A minibinder for a thermonuclease family protein

A surface rich in serines gives a binder little to grip, because small polar side chains offer scant greasy area and are already well served by water. That was the problem at this site on a thermonuclease family protein from Prosthecochloris, where a serine-rich helix lies beside a short, largely nonpolar strand, with positively charged residues nearby.

The target sequence: MPEKYDQWQPVRVYDGDSFTLRRNNHTEEVRLYGIDCPEKHQPWSSRARSFTSSKLANGNIRVEPVEKDRYGRTVAWVYTGSENLNRELLRNGLAWHYSYYAQDTSLERLQEDARNAAKGLWSAADPEPPWEYRRKNAYRATSTGNRTPVSPVTEPSLQQ

The starting binder, 81 residues long: QRSYEELEAEARAKLEEMGLSEAKQDELIRRVSELAKKTPVPNPEFMAQAIEIALEAVGDGEYTMENVFEVAAAFRRLAER

Predicted starting complex, target first:
């Protein structure tokens, strides 16, 4: 059996689909394959991030690499126990299915099921995809202060 | 054995490190206390729910996973008291 520190441990979660993992003094920058979570300041962004953080915190992390992207991140399927994190984000309406080169039918179906059930981001009348948000706001290329705030969209509050 | 007040202060300090206001700290301590009445501690389900409660309250705030684990441990100690 692997030693405790031989298992992936989460270090930092940037948003629902990207995070840093560590194993045996090696860190890996991970991007979840085939999905795209809401960007910072989009509705449901903090919910997707907290979902991912909570799942990773429960441990038993397995990474199944698919490729490296142009930023050097490992694009991967990630499992927490028996659950596929990529799929669970879609199933809960916390991510969009997105693949620049190809559609994945199983991921597309999960997104459609979440949409039909009005889960998460699908509870809004006209949710904006993260790639459209990025295009309009150019946030990734920002110098300091170049972010555009997201217009208010109702999301569940923590408590009354 | 540490007092409830000492453990509560520890939990509040960890929540403050994550940027949570005193009002949010009050709310979270109350919610964790209510959760502890309904769920055995140290049940994995309790820990998962306590983590989720803290993370939802932080929202857009900055945190490391070490912060998250420290808060969870403080909540567990508080709930066991």
């Amino acid at each position: 059996m692997p030693e405790k520190y031989d298992q992936w441990q989460p270090v930092r979660v940037y948003d629902g689909d990207s995070f840093t993992l560590r194993r045996n003094n090696h860190t890996e920058e991970v991007r979840l394959y085939g999905i795209d979570c809401p960007e910072k300041h989009q509705p449901w962004s903090s919910r997707a991030r907290s979902f991912t953080s909570s799942k990773l915190a429960n441990g038993n992390i397995r990474v199944e690499p698919v490729e490296k992207d142009r930023y050097g991140r490992t694009v991967a399927w990630v499992y927490t126990g028996s659950e596929n994190l990529n799929r669970e984000l879609l199933r809960n309406g916390l991510a969009w299915h997105y693949s620049y080169y190809a559609q994945d039918t199983s991921l597309e179906r999960l997104q459609e099921d979440a949409r039909n059930a009005a889960k998460g981001l699908w509870s809004a009348a006209d949710p904006e995809p993260p790639w459209e948000y990025r295009r309009k706001n150019a946030y990734r290329a920002t110098s300091t202060g170049n972010r555009t705030p997201v217009s208010p969209v109702t999301e569940p509050s923590l408590q009354q | 054995q540490r007092s409830y007040e000492e453990l509560e202060a520890e939990a509040r300090a960890k929540l403050e490190e994550m940027g949570l206001s005193e009002a949010k700290q009050d709310e979270l301590i109350r919610r964790v206390s209510e959760l502890a009445k309904k769920t055995p501690v140290p049940n994995p389900e309790f820990m998962a729910q306590a983590i989720e409660i803290a993370l939802e309250a932080v929202g857009d705030g900055e945190y490391t996973m070490e912060n998250v684990f420290e808060v969870a441990a403080a909540f567990r100690r508080l709930a066991e008291r």

The binder met this site with its third and fourth helices and the loop between them. Each step mutated the running best, beginning with this design. All structures and binding outcomes here are predictions from modelling, with nothing measured.

Step 1. The binder's Thr64, a loop residue that only grazed the target's Val11, was mutated to Val. Modelled with the target, the variant was seemingly a much weaker binder. It had no dependable docked position. So slight a contact hardly explains this, but valine lacks threonine's hydroxyl, which may have capped the start of the fourth helix.

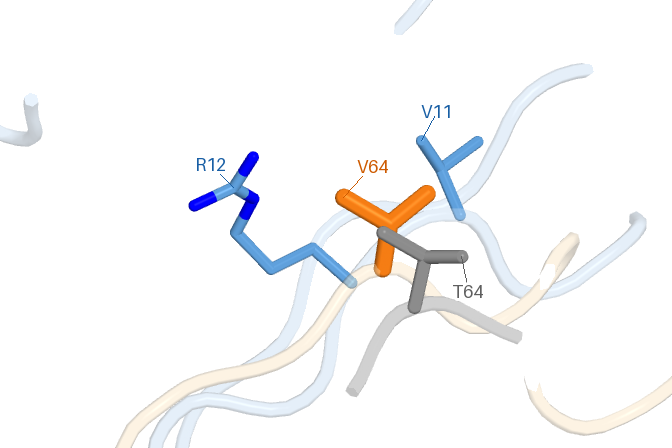
Thr64 to Val near the target's Val11 and Arg12, with the old side chain gray, the new one orange and target residues blue. The close-ups each come from a single predicted structure, whose polar contacts are dashed; the text follows the consensus of the predictions, so the two can differ.

Step 2. Glu62, in the same binder loop, formed a salt bridge with the target's Arg12 and was changed to Leu. According to the model, this likely diminished binding severely. The complex became too uncertain to assign contacts. Leucine cannot pair with arginine's charge, so the lost salt bridge was the probable cause.

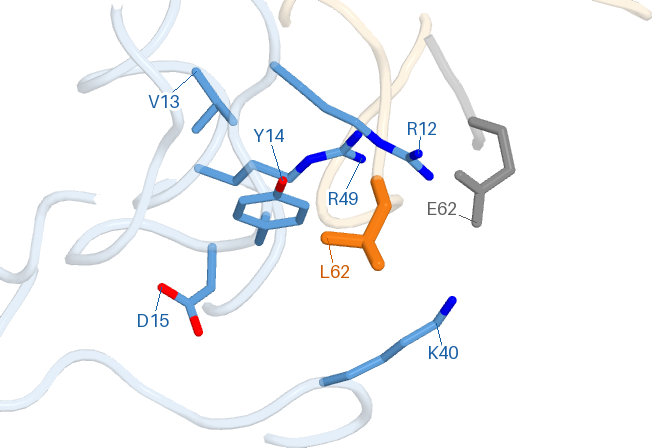
Glu62 to Leu, overlaid on the earlier pose, with target residues including Arg12, Lys40 and Arg49.

Step 3. Glu10 to Ala altered the binder's first helix, at a position with no lasting target contact. This form was predicted to perform on a par with the running best and was not kept. Alanine made no steady contact either, and since both residues suit a helix, there was probably little to gain or lose.

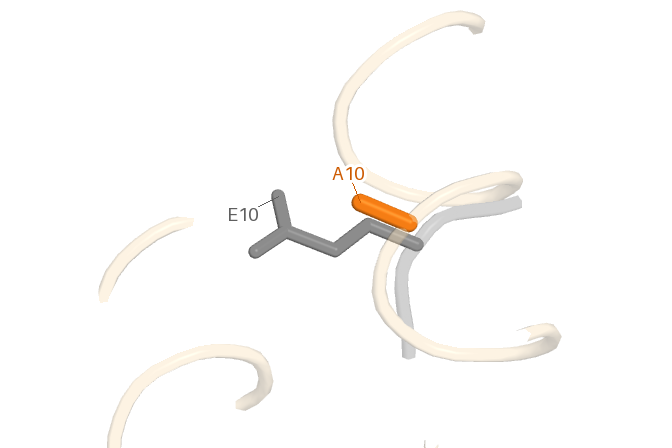
Glu10 to Ala, with no target residue close enough to draw.

Step 4. Tyr63 to Phe removed the hydroxyl from a binder loop residue that lay against the target's Arg49 and Ser53 and hydrogen-bonded to Ser53. Predicted binding fell sharply. The model could no longer place the binder with confidence. Since the ring remained, the hydroxyl seemed to be what mattered, plausibly as a partner for a serine partly shielded from water.

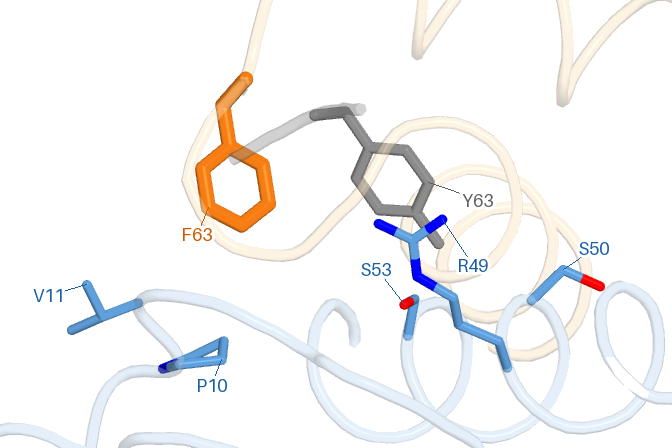
Tyr63 to Phe, overlaid on the earlier pose, with target residues including Arg49, Ser50 and Ser53.

Step 5. The binder's Glu62, partner of the target's Arg12, was next mutated to Arg. In the modelled complex, this variant appeared to be a far weaker binder. No reliable arrangement emerged. The mutation removed the negative charge, as leucine had, and probably added repulsion from the target's basic side chains.

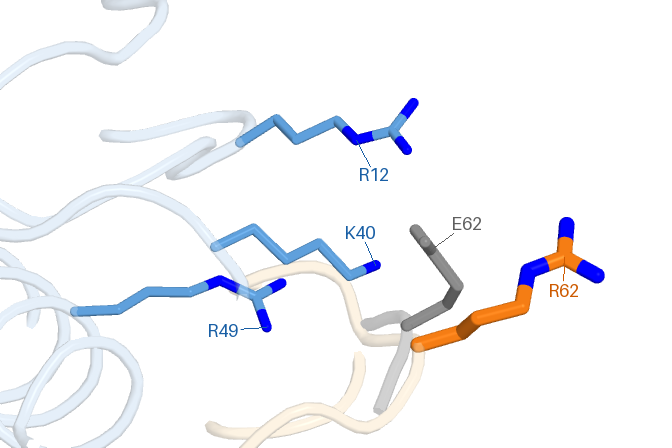
Glu62 to Arg, overlaid on the earlier pose, near the target's Arg12, Lys40 and Arg49.

Step 6. Two mutations came together: Lys24 to Gln in the binder's second helix and Ala74 to Phe in its fourth. Neither old residue touched the target consistently. The model suggested that the pair likely enhanced binding, and the variant became the running best. Neither new residue made steady contact, and the binder's Leu55 stopped packing against the target's Ser54, so the contacts did not explain the gain. A change within the binder's own fold is possible, but neither mutation can be credited alone.

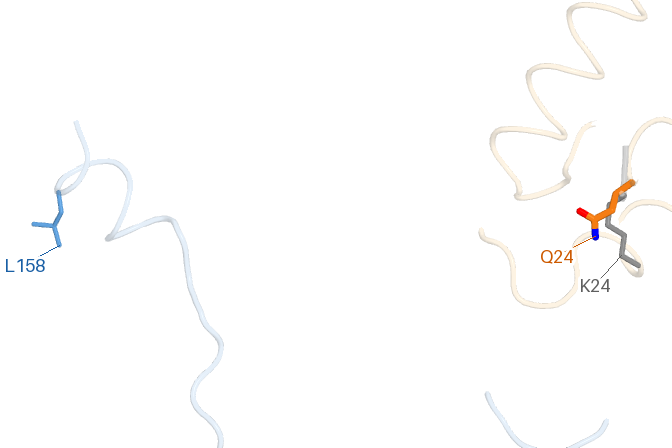
Lys24 to Gln, with the target's Leu158.

Step 7. Met65 to Val and Phe69 to Gln both altered the binder's fourth helix. Met65 nestled among the target's Pro10, Val11, Val13, Ser53 and Ala57 and made a backbone-to-backbone hydrogen bond with Val11, while Phe69 covered Pro10 and Ala57. This form was computed to perform far worse than the running best. Its placement was unresolved. Valine is shorter than methionine and glutamine more polar than phenylalanine, so either could have spoiled this nonpolar patch.

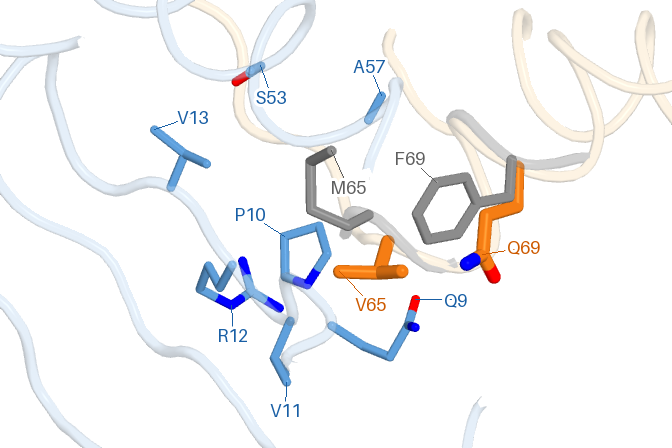
Met65 to Val and Phe69 to Gln, overlaid on the earlier pose, with target residues including Pro10, Val11, Val13 and Ala57.

Step 8. Gly59, a binder loop residue whose backbone hydrogen-bonded to the target's Arg49, was changed to Thr. Binding, as modelled, dropped steeply. The binder found no convincing seat. Glycine can adopt backbone angles that a branched residue resists, so threonine may have distorted the loop that presented Glu62 and Tyr63.

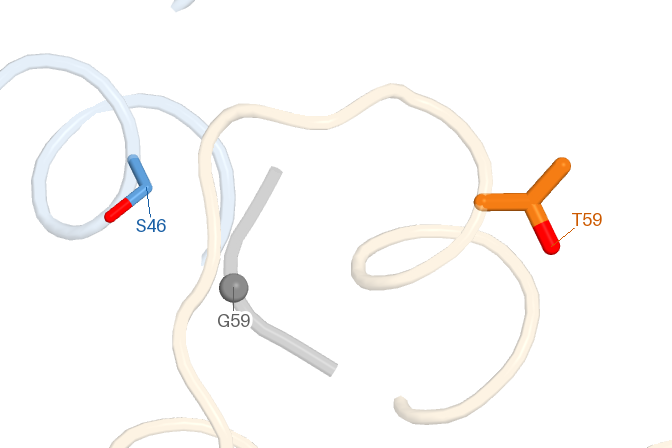
Gly59 to Thr, overlaid on the earlier pose, near the target's Ser46.

Step 9. Glu56 to Asp shortened a side chain in the binder's third helix that had just brushed the target's Ser50. The modelled variant was seemingly a stronger binder and became the running best, retaining Gln24 and Phe74. Asp56 hydrogen-bonded to Ser50, and the backbone of the binder's Leu55 gained a hydrogen bond to the same serine. The shorter, less flexible side chain probably held the carboxylate at a better distance from the hydroxyl.

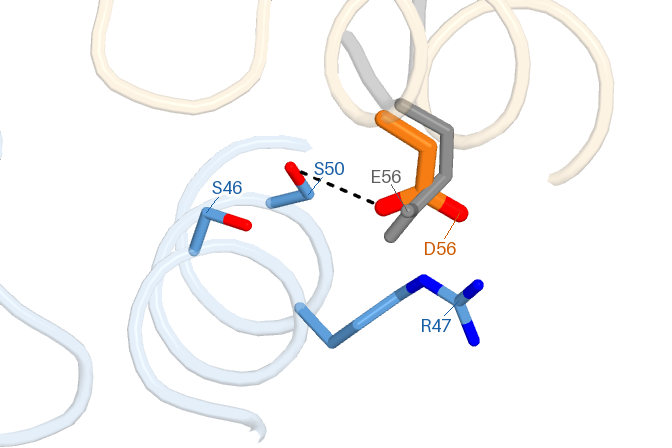
Glu56 to Asp, with the target's Ser46, Arg47 and Ser50.

Step 10. Ile51 to Leu was paired with Met65 to Lys. The binder's Ile51, in the third helix, by now rested on the target's Ser54, and Met65 still lay between the target's strand and helix. From what the model said, the pair likely reduced binding greatly. No trustworthy complex formed. Burying lysine's charge among nonpolar residues was the more obvious suspect, although the leucine may have contributed.

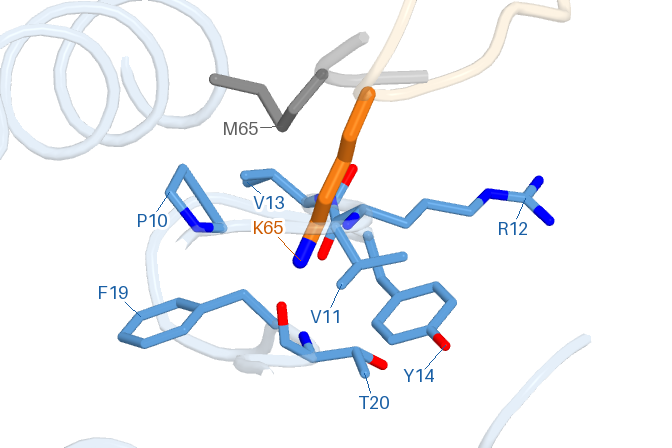
Met65 to Lys, overlaid on the earlier pose, with target residues including Pro10, Val11 and Val13.

Step 11. The binder's Met65 alone was mutated to Ser, at the position contacting the target's Pro10, Val11, Val13, Ser53 and Ala57. The serine form was expected to bind far less well than the running best. Its position on the target was uncertain. Serine could in principle keep the backbone hydrogen bond, so the loss pointed to the long nonpolar side chain, consistent with the variants carrying valine and lysine.

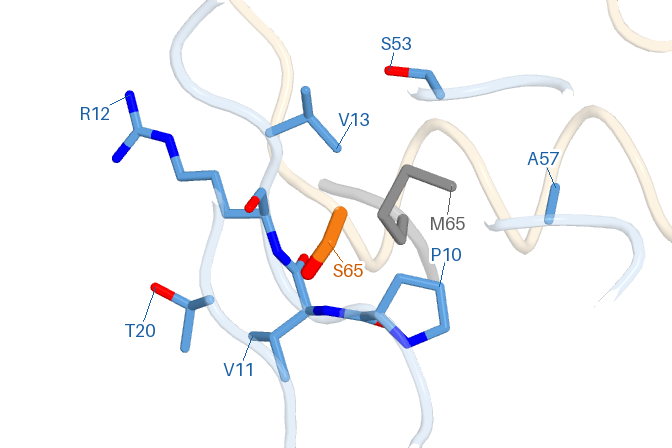
Met65 to Ser, overlaid on the earlier pose, with target residues including Pro10, Val11, Val13, Ser53 and Ala57.

Step 12. Leu55 to Trp came with Phe69 to Leu. The binder's Leu55, in the third helix, leaned on the target's Ser50 and hydrogen-bonded to it through the backbone, while Phe69 covered the target's Pro10 and Ala57. Computed binding went down by a wide margin. The new contacts could not be read with confidence. Tryptophan may have crowded the target's helix, or leucine may have covered too little of the nonpolar patch.

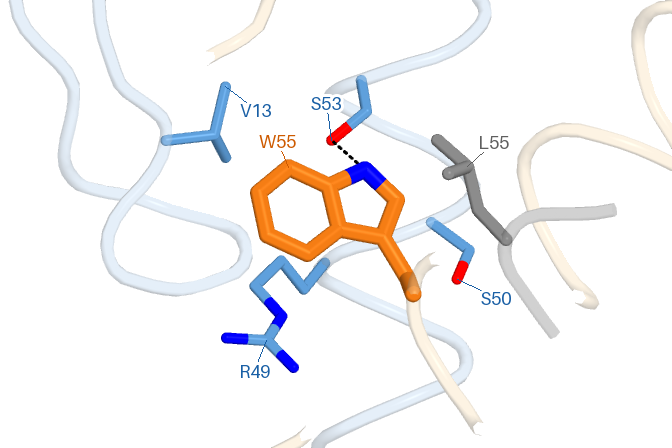
Leu55 to Trp, with the target's Val13, Arg49, Ser50 and Ser53.

Step 13. The binder's Glu62, which now formed salt bridges with both Arg12 and Lys40 of the target, was changed to Asn. This variant looked like a much weaker binder in the model. It lacked a well-defined docking position. Asparagine is polar but shorter and neutral. Together with leucine and arginine, it suggested that the position needed a negative charge, perhaps with glutamate's reach.

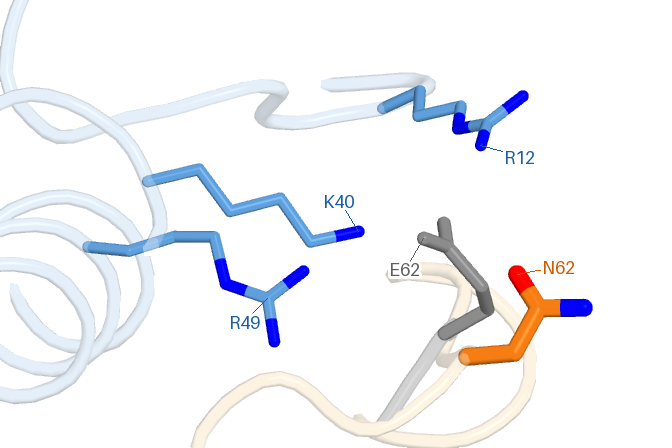
Glu62 to Asn, overlaid on the earlier pose, near the target's Arg12, Lys40 and Arg49.

Step 14. Ala48 to Asn was combined with Glu62 to Val. The binder's Ala48, in the third helix, made only glancing contact with the target's Ser54 and Asn58, while Glu62 paired with Arg12 and Lys40. The model indicated that these mutations likely cut binding heavily. No credible complex was found. Losing the carboxylate could account for this, as in the other Glu62 variants, leaving the effect of Asn48 unknown.

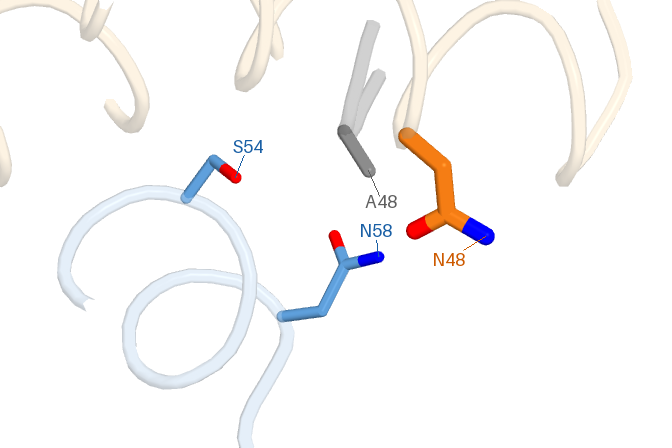
Ala48 to Asn, overlaid on the earlier pose, near the target's Ser54 and Asn58.

Step 15. Leu55 to Asn accompanied Phe69 to Leu, replacing binder residues that touched the target's Ser50 and its Pro10 and Ala57, respectively. This form was predicted to fare far worse than the running best. Again the binder could not be placed reliably. Steps 12 and 15 shared Leu69, which made the lost aromatic ring a plausible common cause, but Leu55 may equally have tolerated neither a bulky nor a polar replacement.

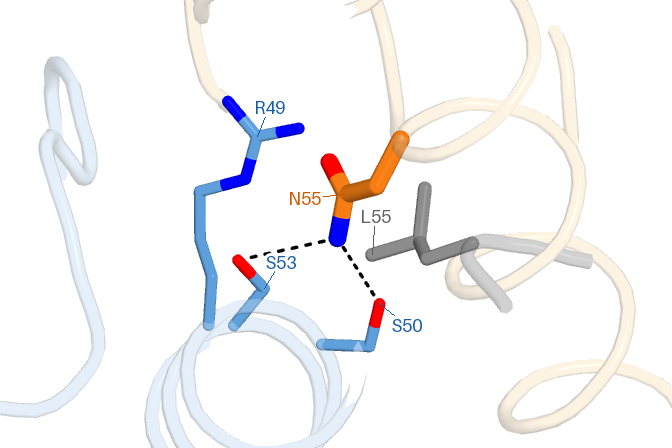
Leu55 to Asn, with the target's Arg49, Ser50 and Ser53.

The best design overall was the one from step 9, carrying Lys24 to Gln, Glu56 to Asp and Ala74 to Phe. It had a confidently modelled interface and was predicted to bind far better than the starting design.

Its sequence: QRSYEELEAEARAKLEEMGLSEAQQDELIRRVSELAKKTPVPNPEFMAQAIEIALDAVGDGEYTMENVFEVAAFFRRLAER

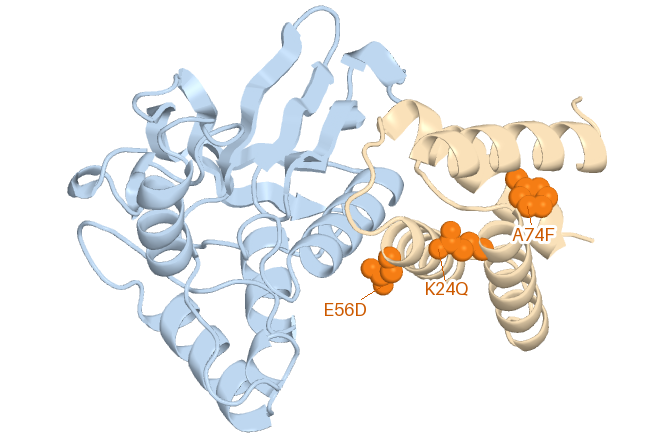
The final complex, with the target pale blue, the binder pale orange and the side chains that differ from the start as orange spheres.

For this target, the predictions favored a nonpolar anchor surrounded by well-matched polar partners. The anchor was the binder's long, uncharged Met65, over the target's Pro10, Val11, Val13 and Ala57. Phe69 beside it, and Ile51 and Leu55 along the target's helix, added packing, though none of these three was mutated alone.

Among the binder's polar residues, the predictions favored an acidic Glu62 facing the target's Arg12 and Lys40, the hydroxyl of Tyr63 for Ser53, and the short carboxylate of Asp56 for Ser50. They also favored keeping Gly59 and Thr64, possibly for the loop's shape, and the Gln24 and Phe74 pair, for reasons the contacts left open. They argued against neutralizing or reversing the charge at binder position 62, shrinking the anchor or making it polar, and removing the hydroxyls of Tyr63 or Thr64.